# A minibinder against an actinomycete carbonic anhydrase

The binder covered a patch of carbonic anhydrase from Actinomycetes where a largely hydrophobic helical stretch near the N-terminus lies beside the C-terminal strands and the loop joining them. The starting design was a helical minibinder of 85 residues.

Target: MDARLDPLPALGLALGDAHVVRNAGGRASEDAIRSLIVSTHLLGTREVVVIHHTGCGLEGVTDEELRTRVREATGADTSGLAFLPFEDLEGSVREDVRRIRESPFLPPDVVVSGFVQDVRTGSLRRV

Starting binder: MDEERFRELFQGILEAESEEEAQEYAEELVELLDENGFFDTGEPAFQYLTFNVQLWANFFSASSDDPAFRERLNEIFEEALEAAR

The two are predicted to dock like this:
């Protein structure tokens, strides 16, 4: 991840206690949902920002392909992990936003915003 | 790069009276930087500025009432201006 594009310091100034979802491949994983449970229920966070960036390594890779590569390289079984690959960047943002909004574990008043970040320019486009 | 225009666009973002106006200024600022090749220099200050002004615009209501964010944006702008020289 490019540290120059880390949104946490800027969003802390702009939104107060916003929680930003970024992950390997830019997806709302089970780990991201667990972090959101803590953030919303214990810390009182009510704003979630999903940001996926251009050039993400999971774009165009299936779970099966990645599991095969890990097994061939290490011998490890990743069947308990979800990688959540995607075919297009905007679609992945919409899917993750929807997954967070529909989660039964988060407070219903959480507001979720989704963006695509162009790593070349730093630009954000709302999805 | 026309430094006067760069500063005008940035001030337009901060002084905008609506989300739409702030977004228009932010888009013009990005176009100015891109037209002058600043996203191709390896200097991260320009991407950082772009990101932060677009956060300001996309969360305009919260941003425009936040003096700490205004102060931080001014610092980010001055760093980008210095990097452009």

All structures and effects here were computed from models of the interface, and none was measured. Each variant was built on the running best and compared with it. Mutations always refer to the binder.

## The helical patch and neighboring strand

Phe69Val was predicted to bind about as well as the starting design, which remained the running best. In binder helix 5, the phenylalanine had rested on target Ala14, and valine touched both Ala14 and Leu13. An aromatic ring seemed unnecessary here.

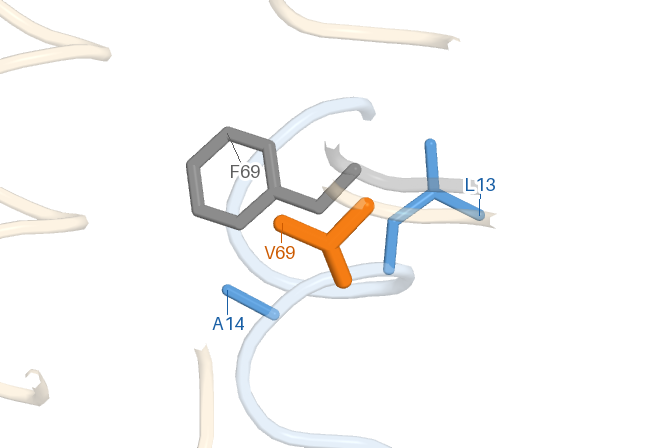
Phe69Val beside target Leu13 and Ala14, with the old side chain in gray, the new one in orange and target residues in blue. These views use one predicted model apiece and draw its polar contacts as dashes; only those that persist from model to model count as bonds in the text.

Thr50Ser + Phe51Leu + Gln54Thr was predicted to bind better and became the running best. All three lie in binder helix 3. Ser50 gave up threonine's packing but kept the hydrogen bond to the target's Thr121 backbone. Leu51 stayed on target Pro7 and Leu124 while trading Ile51 and Gln117 for Leu5. Thr54 retained the hydrogen bond to the Leu124 backbone and added packing against that residue, and binder Asn58 now bonded to the same backbone. Smaller side chains may have let the helix settle against the strand, though no single mutation could be credited.

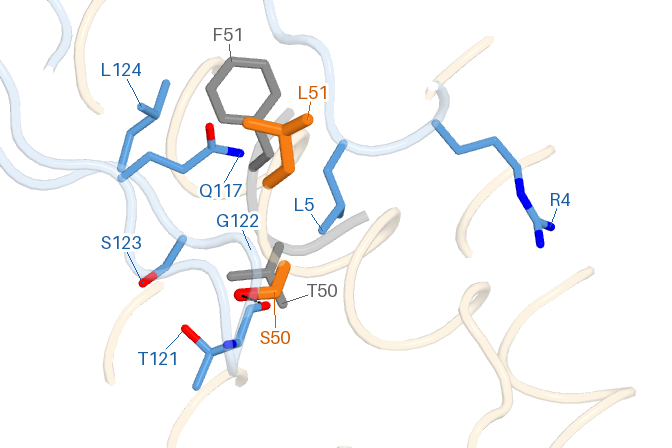
Phe51Leu and Thr50Ser with target Leu5, Gln117 and Thr121 through Leu124.

Ser50Gln + Thr54Ser was computed to be strongly unfavorable and was dropped. Both original residues had hydrogen-bonded to the target backbone, and the variant could not be placed reliably on the target. Glutamine may have been too long for the gap, or serine may have missed the packing of threonine's methyl group.

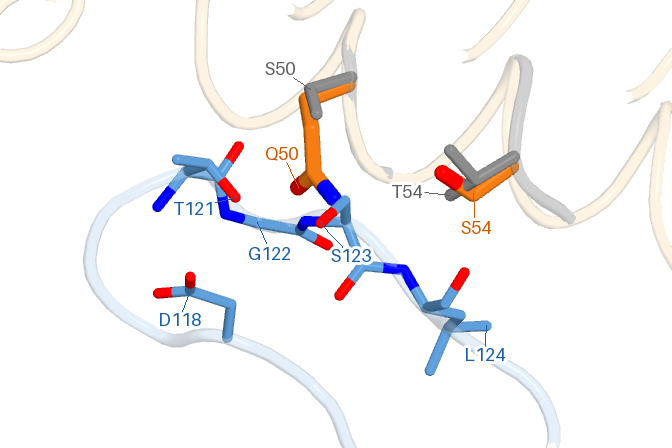
Ser50Gln and Thr54Ser laid onto the earlier design's pose, near target Thr121 through Leu124.

With Leu55Thr + Asp66Asn, predicted binding improved, giving a new running best. Thr55 kept leucine's contacts with target Ala10 and Leu11 but no longer reached Leu124. In a binder loop, Asp66 had only grazed target Leu13 and Ala14, whereas Asn66 hydrogen-bonded to the Leu13 backbone. An amide can donate to a backbone carbonyl, which a carboxylate cannot. That may explain the gain, but neither mutation was tested alone.

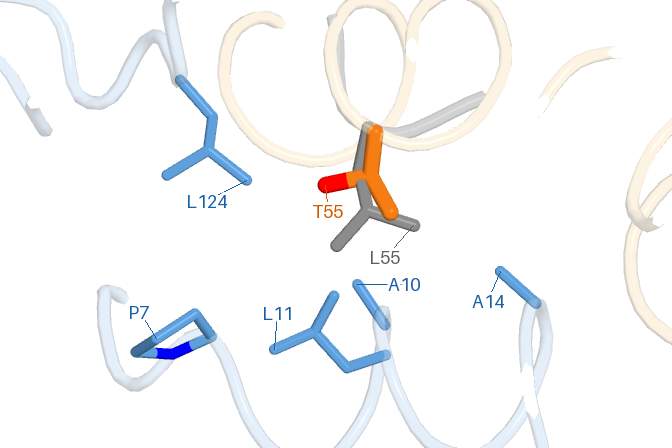
Leu55Thr near target Ala10, Leu11 and Leu124.

Glu19Lys + Phe69Gln was predicted to bind worse and was not kept. In binder helix 2, a salt bridge to target Arg126 gave way to two neighboring positive charges. Gln69 exchanged packing on target Leu13 and Ala14 for a hydrogen bond to the Ala10 backbone, and binder Phe59 lost touch with Ala14 and Leu15. Repulsion and reduced hydrophobic cover were both plausible causes.

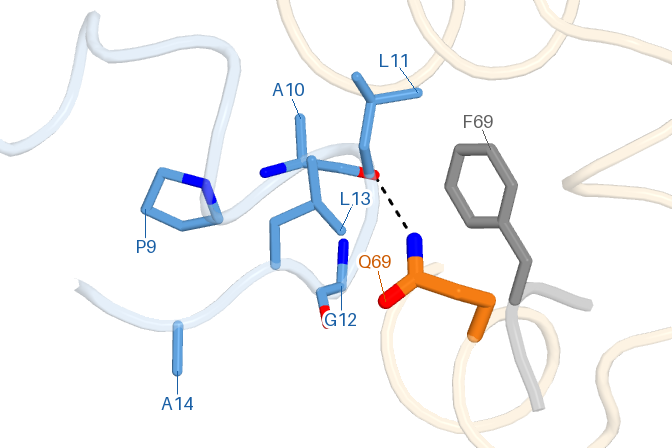
Phe69Gln beside target Ala10, Leu13 and Ala14.

## The two ends of binder helix 3

Pro44Trp was computed to be neutral, so proline stayed. At the start of the helix, either residue lay against target Arg4. The large indole found no additional partner, suggesting little to gain from bulk at this edge.

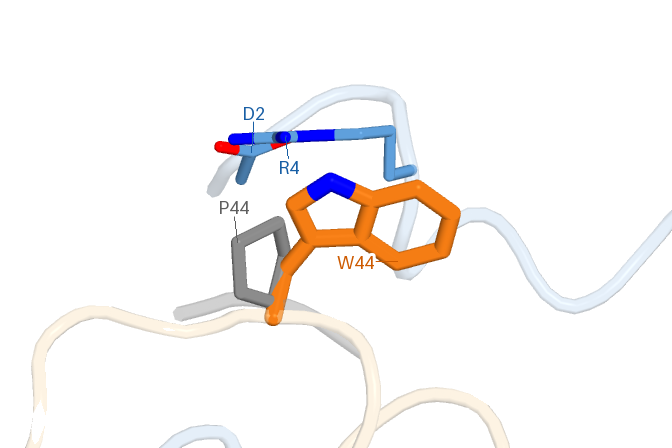
Pro44Trp near target Asp2 and Arg4.

The variant Glu43Arg + Asn58Gln was computed to be unfavorable and was set aside. Neither residue at loop position 43 made a lasting target contact. At the helix's far end, Gln58 kept asparagine's packing on target Phe115 and backbone hydrogen bond with Arg126, and added contact with Arg125. However, it lost the bond to the Leu124 backbone, and binder Leu51 left target Leu5. The shorter amide probably suited the strand better, although the charge reversal could also have mattered.

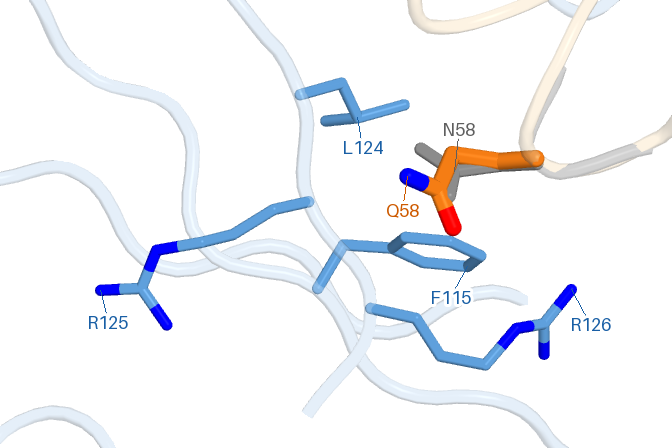
Asn58Gln with target Phe115, Leu124, Arg125 and Arg126.

Gln47Gly left predicted binding essentially unchanged and was not adopted. Glutamine had packed against target Leu5 and Thr121 and hydrogen-bonded to the Arg120 backbone, while glycine only brushed the surface. Those contacts apparently added little on balance.

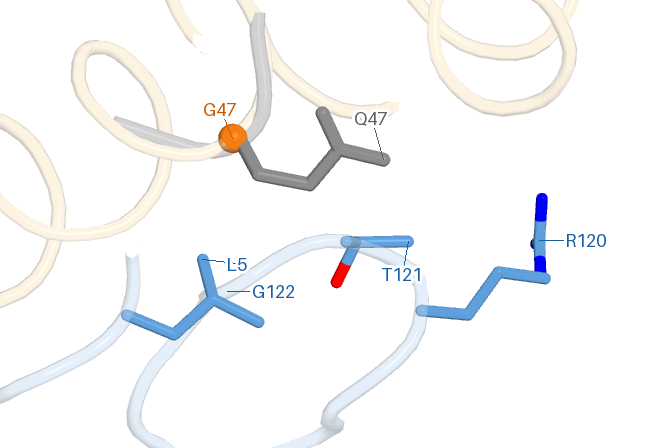
Gln47Gly near target Leu5, Arg120, Thr121 and Gly122.

## The hydrophobic center and its borders

Thr55Tyr was predicted to bind worse, and threonine was retained. Tyrosine reached beyond target Ala10 and Leu11 to Ala14 and Leu124, but binder Phe59 lost its packing on Leu11 and Ala14. The new ring appeared to compete with its neighbor for the same surface.

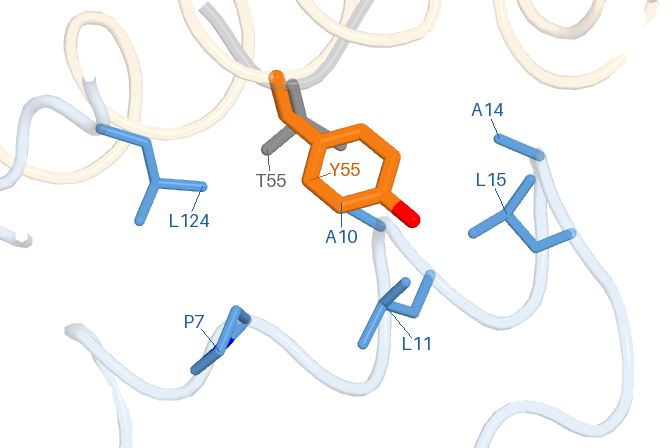
Thr55Tyr among target Ala10, Leu11, Ala14 and Leu124.

For Gln47Gly + Tyr48Ala + Phe59Asn, the prediction was much worse binding, and the variant was discarded. No dependable bound arrangement emerged. Tyr48 had leaned on target Arg4, and Phe59, just past helix 3, had covered Leu11, Ala14, Leu15 and Phe115. Since Gln47Gly alone was neutral, removing one or both aromatic rings was the likelier cause. Asparagine would be a poor match for so nonpolar a patch.

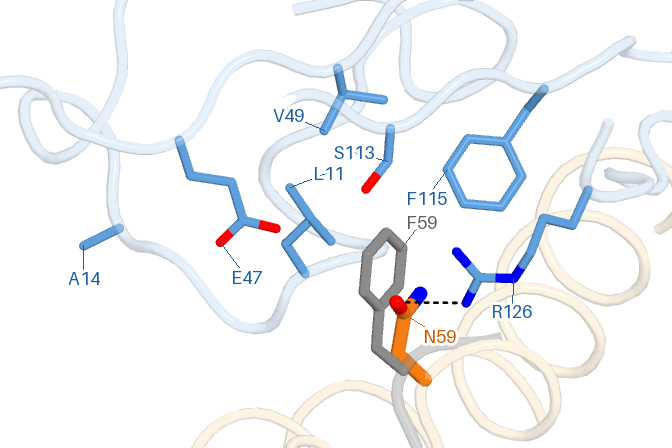
Phe59Asn near target Leu11, Ala14 and Phe115.

Phe39Glu + Thr54Arg was also predicted to bind far worse and was rejected. The modelling left its position on the target uncertain. Phe39, in a binder loop, had packed on target Thr121, and Thr54 had fitted against Ser123 and Leu124. Glutamate would remove hydrophobic packing, while arginine would bring a long, charged side chain to a close contact near target Arg125.

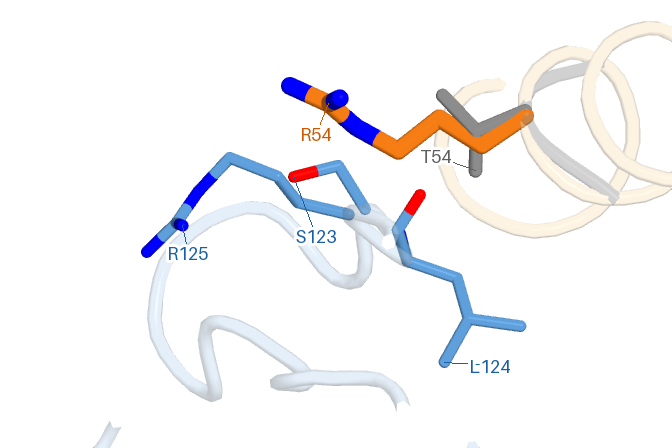
Thr54Arg laid onto the earlier design's pose, beside target Ser123, Leu124 and Arg125.

## The edge around target Arg4 and Leu5

Ala45Gln made no appreciable computed difference, and the running best stood. Both residues, early in helix 3, only skimmed target Arg4, so the longer polar side chain seemed to have little to engage.

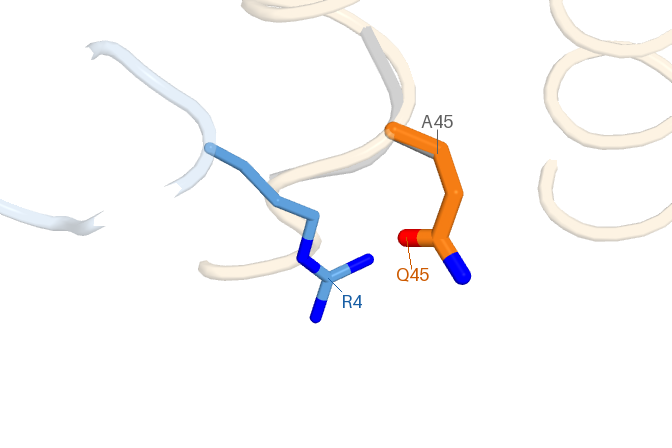
Ala45Gln beside target Arg4.

Gln47Pro was computed to be favorable and became the running best. Proline preserved the packing on target Leu5 and Thr121 without the hydrogen bond to Arg120. Binder Leu51 regained contact with target Leu124, while Ser50 lost a bond to the Ser123 backbone. The Leu51 contact had also returned in neutral variants, so it was unlikely to be the whole explanation. Unlike glycine, proline offers a rigid nonpolar ring, which may have both fitted this spot and steadied the start of the helix.

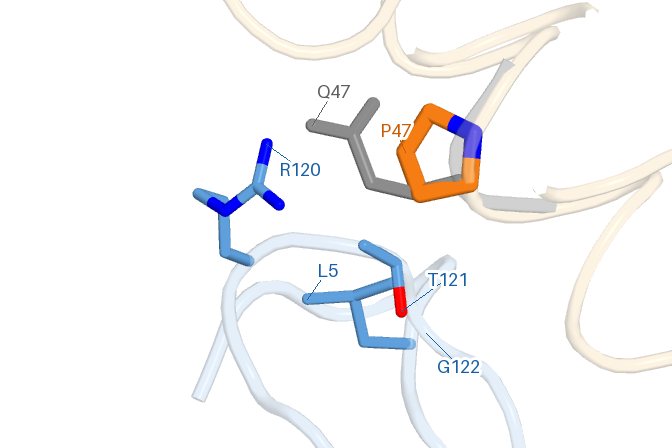
Gln47Pro with target Leu5, Arg120 and Thr121.

## The binder's body and its contact face

Glu31Ala + Trp56Tyr was predicted to bind worse and was not carried forward. These positions, in helices 2 and 3, had no persistent target contact before or after. Binder Glu19 even regained a salt bridge to target Arg126, and Ser50 its bond to Ser123. The contacts did not explain the loss, which may have arisen within the binder's own fold.

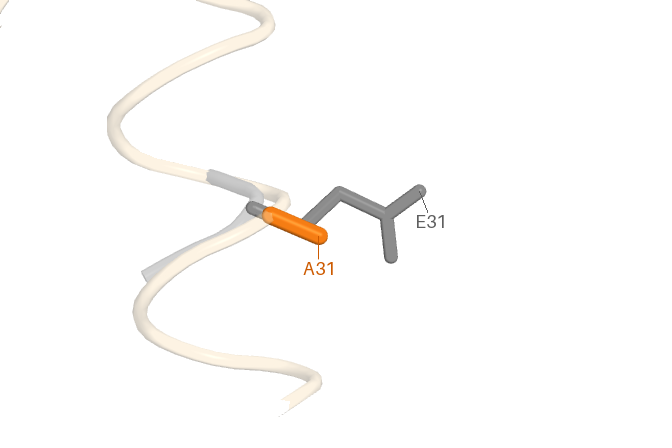
Glu31Ala, with no target residue close enough to be drawn.

Asp34Glu + Phe39Ser + Leu51Tyr was computed to be highly unfavorable, leaving the running best in place. The models gave no trustworthy complex. Asp34 in helix 2 had formed a salt bridge with target Arg120, Phe39 had covered Thr121, and Leu51 had nestled among Leu5, Pro7 and Leu124. Altered salt-bridge reach, lost packing or a bulky polar ring in a hydrophobic site could each have contributed.

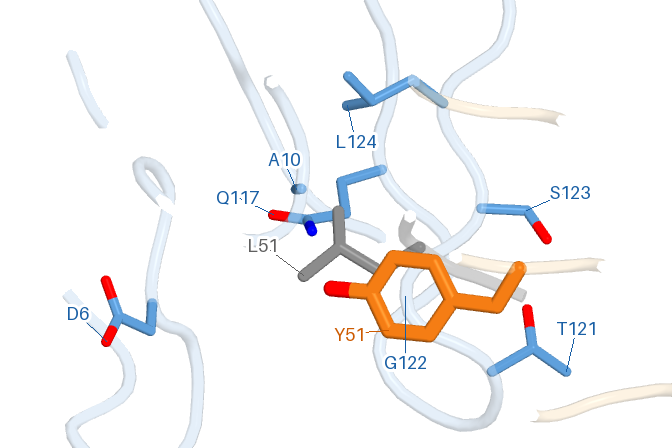
Leu51Tyr near target Ala10, Gln117 and Leu124.

Predicted binding was much worse with Thr55Asp + Ser63Gly + Arg72Gln, which was dropped. Its placement on the target was unresolved. Thr55 had packed on target Ala10 and Leu11, Ser63 in helix 4 had grazed Ala14, and Arg72 in helix 5 had lain against Leu13. Burying aspartate against a nonpolar surface would be costly, though glycine could also have loosened its helix and glutamine shortened the reach to Leu13.

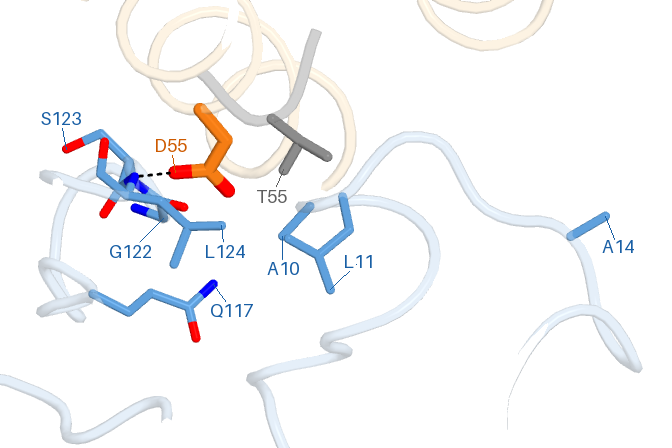
Thr55Asp near target Ala10, Leu11, Ala14 and Leu124.

## What the target wants from a binder

The best design carried Gln47Pro + Thr50Ser + Phe51Leu + Gln54Thr + Leu55Thr + Asp66Asn. It was predicted to bind far better than the start, with a confidently modelled interface.

Final binder: MDEERFRELFQGILEAESEEEAQEYAEELVELLDENGFFDTGEPAFPYLSLNVTTWANFFSASSDNPAFRERLNEIFEEALEAAR

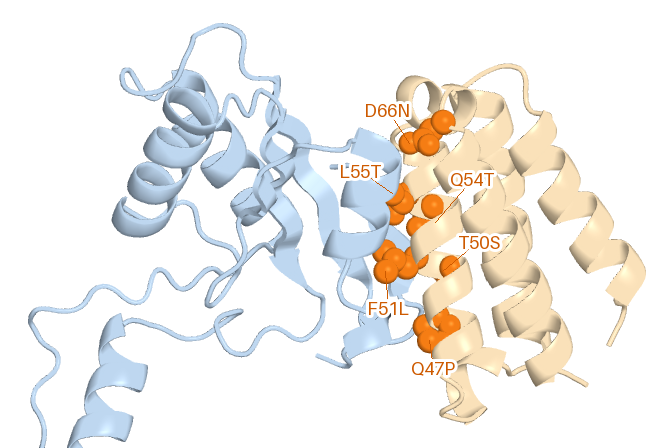
The final complex, with the target in pale blue, the binder in pale orange and side chains that differ from the start as orange spheres.

The predictions favored a helix with short polar side chains along the target's 121–126 stretch, where binder Ser50, Thr54 and Asn58 made backbone hydrogen bonds. Toward the target's helical patch, they favored compact packing from Pro47, Leu51 and Thr55, with room for Phe59 to cover target Leu11, Leu15 and Phe115.

At the margins, the preferred design had an amide at 66 for the target's Leu13 backbone and a hydrophobic residue at 69, where valine served as well as phenylalanine. It also kept Phe39 on target Thr121, with binder Asp34 and Glu79 paired to target Arg120 and Arg4. Positions 44 and 45 tolerated the larger residues tried.

The clearest thing to avoid was a bulky ring at 55. Mutations tested only in combination also argued against longer side chains at 50, 54 and 58, tyrosine at 51, negative charge at 55, polar replacements for Phe39 or Phe59, and positive charge facing target Arg126.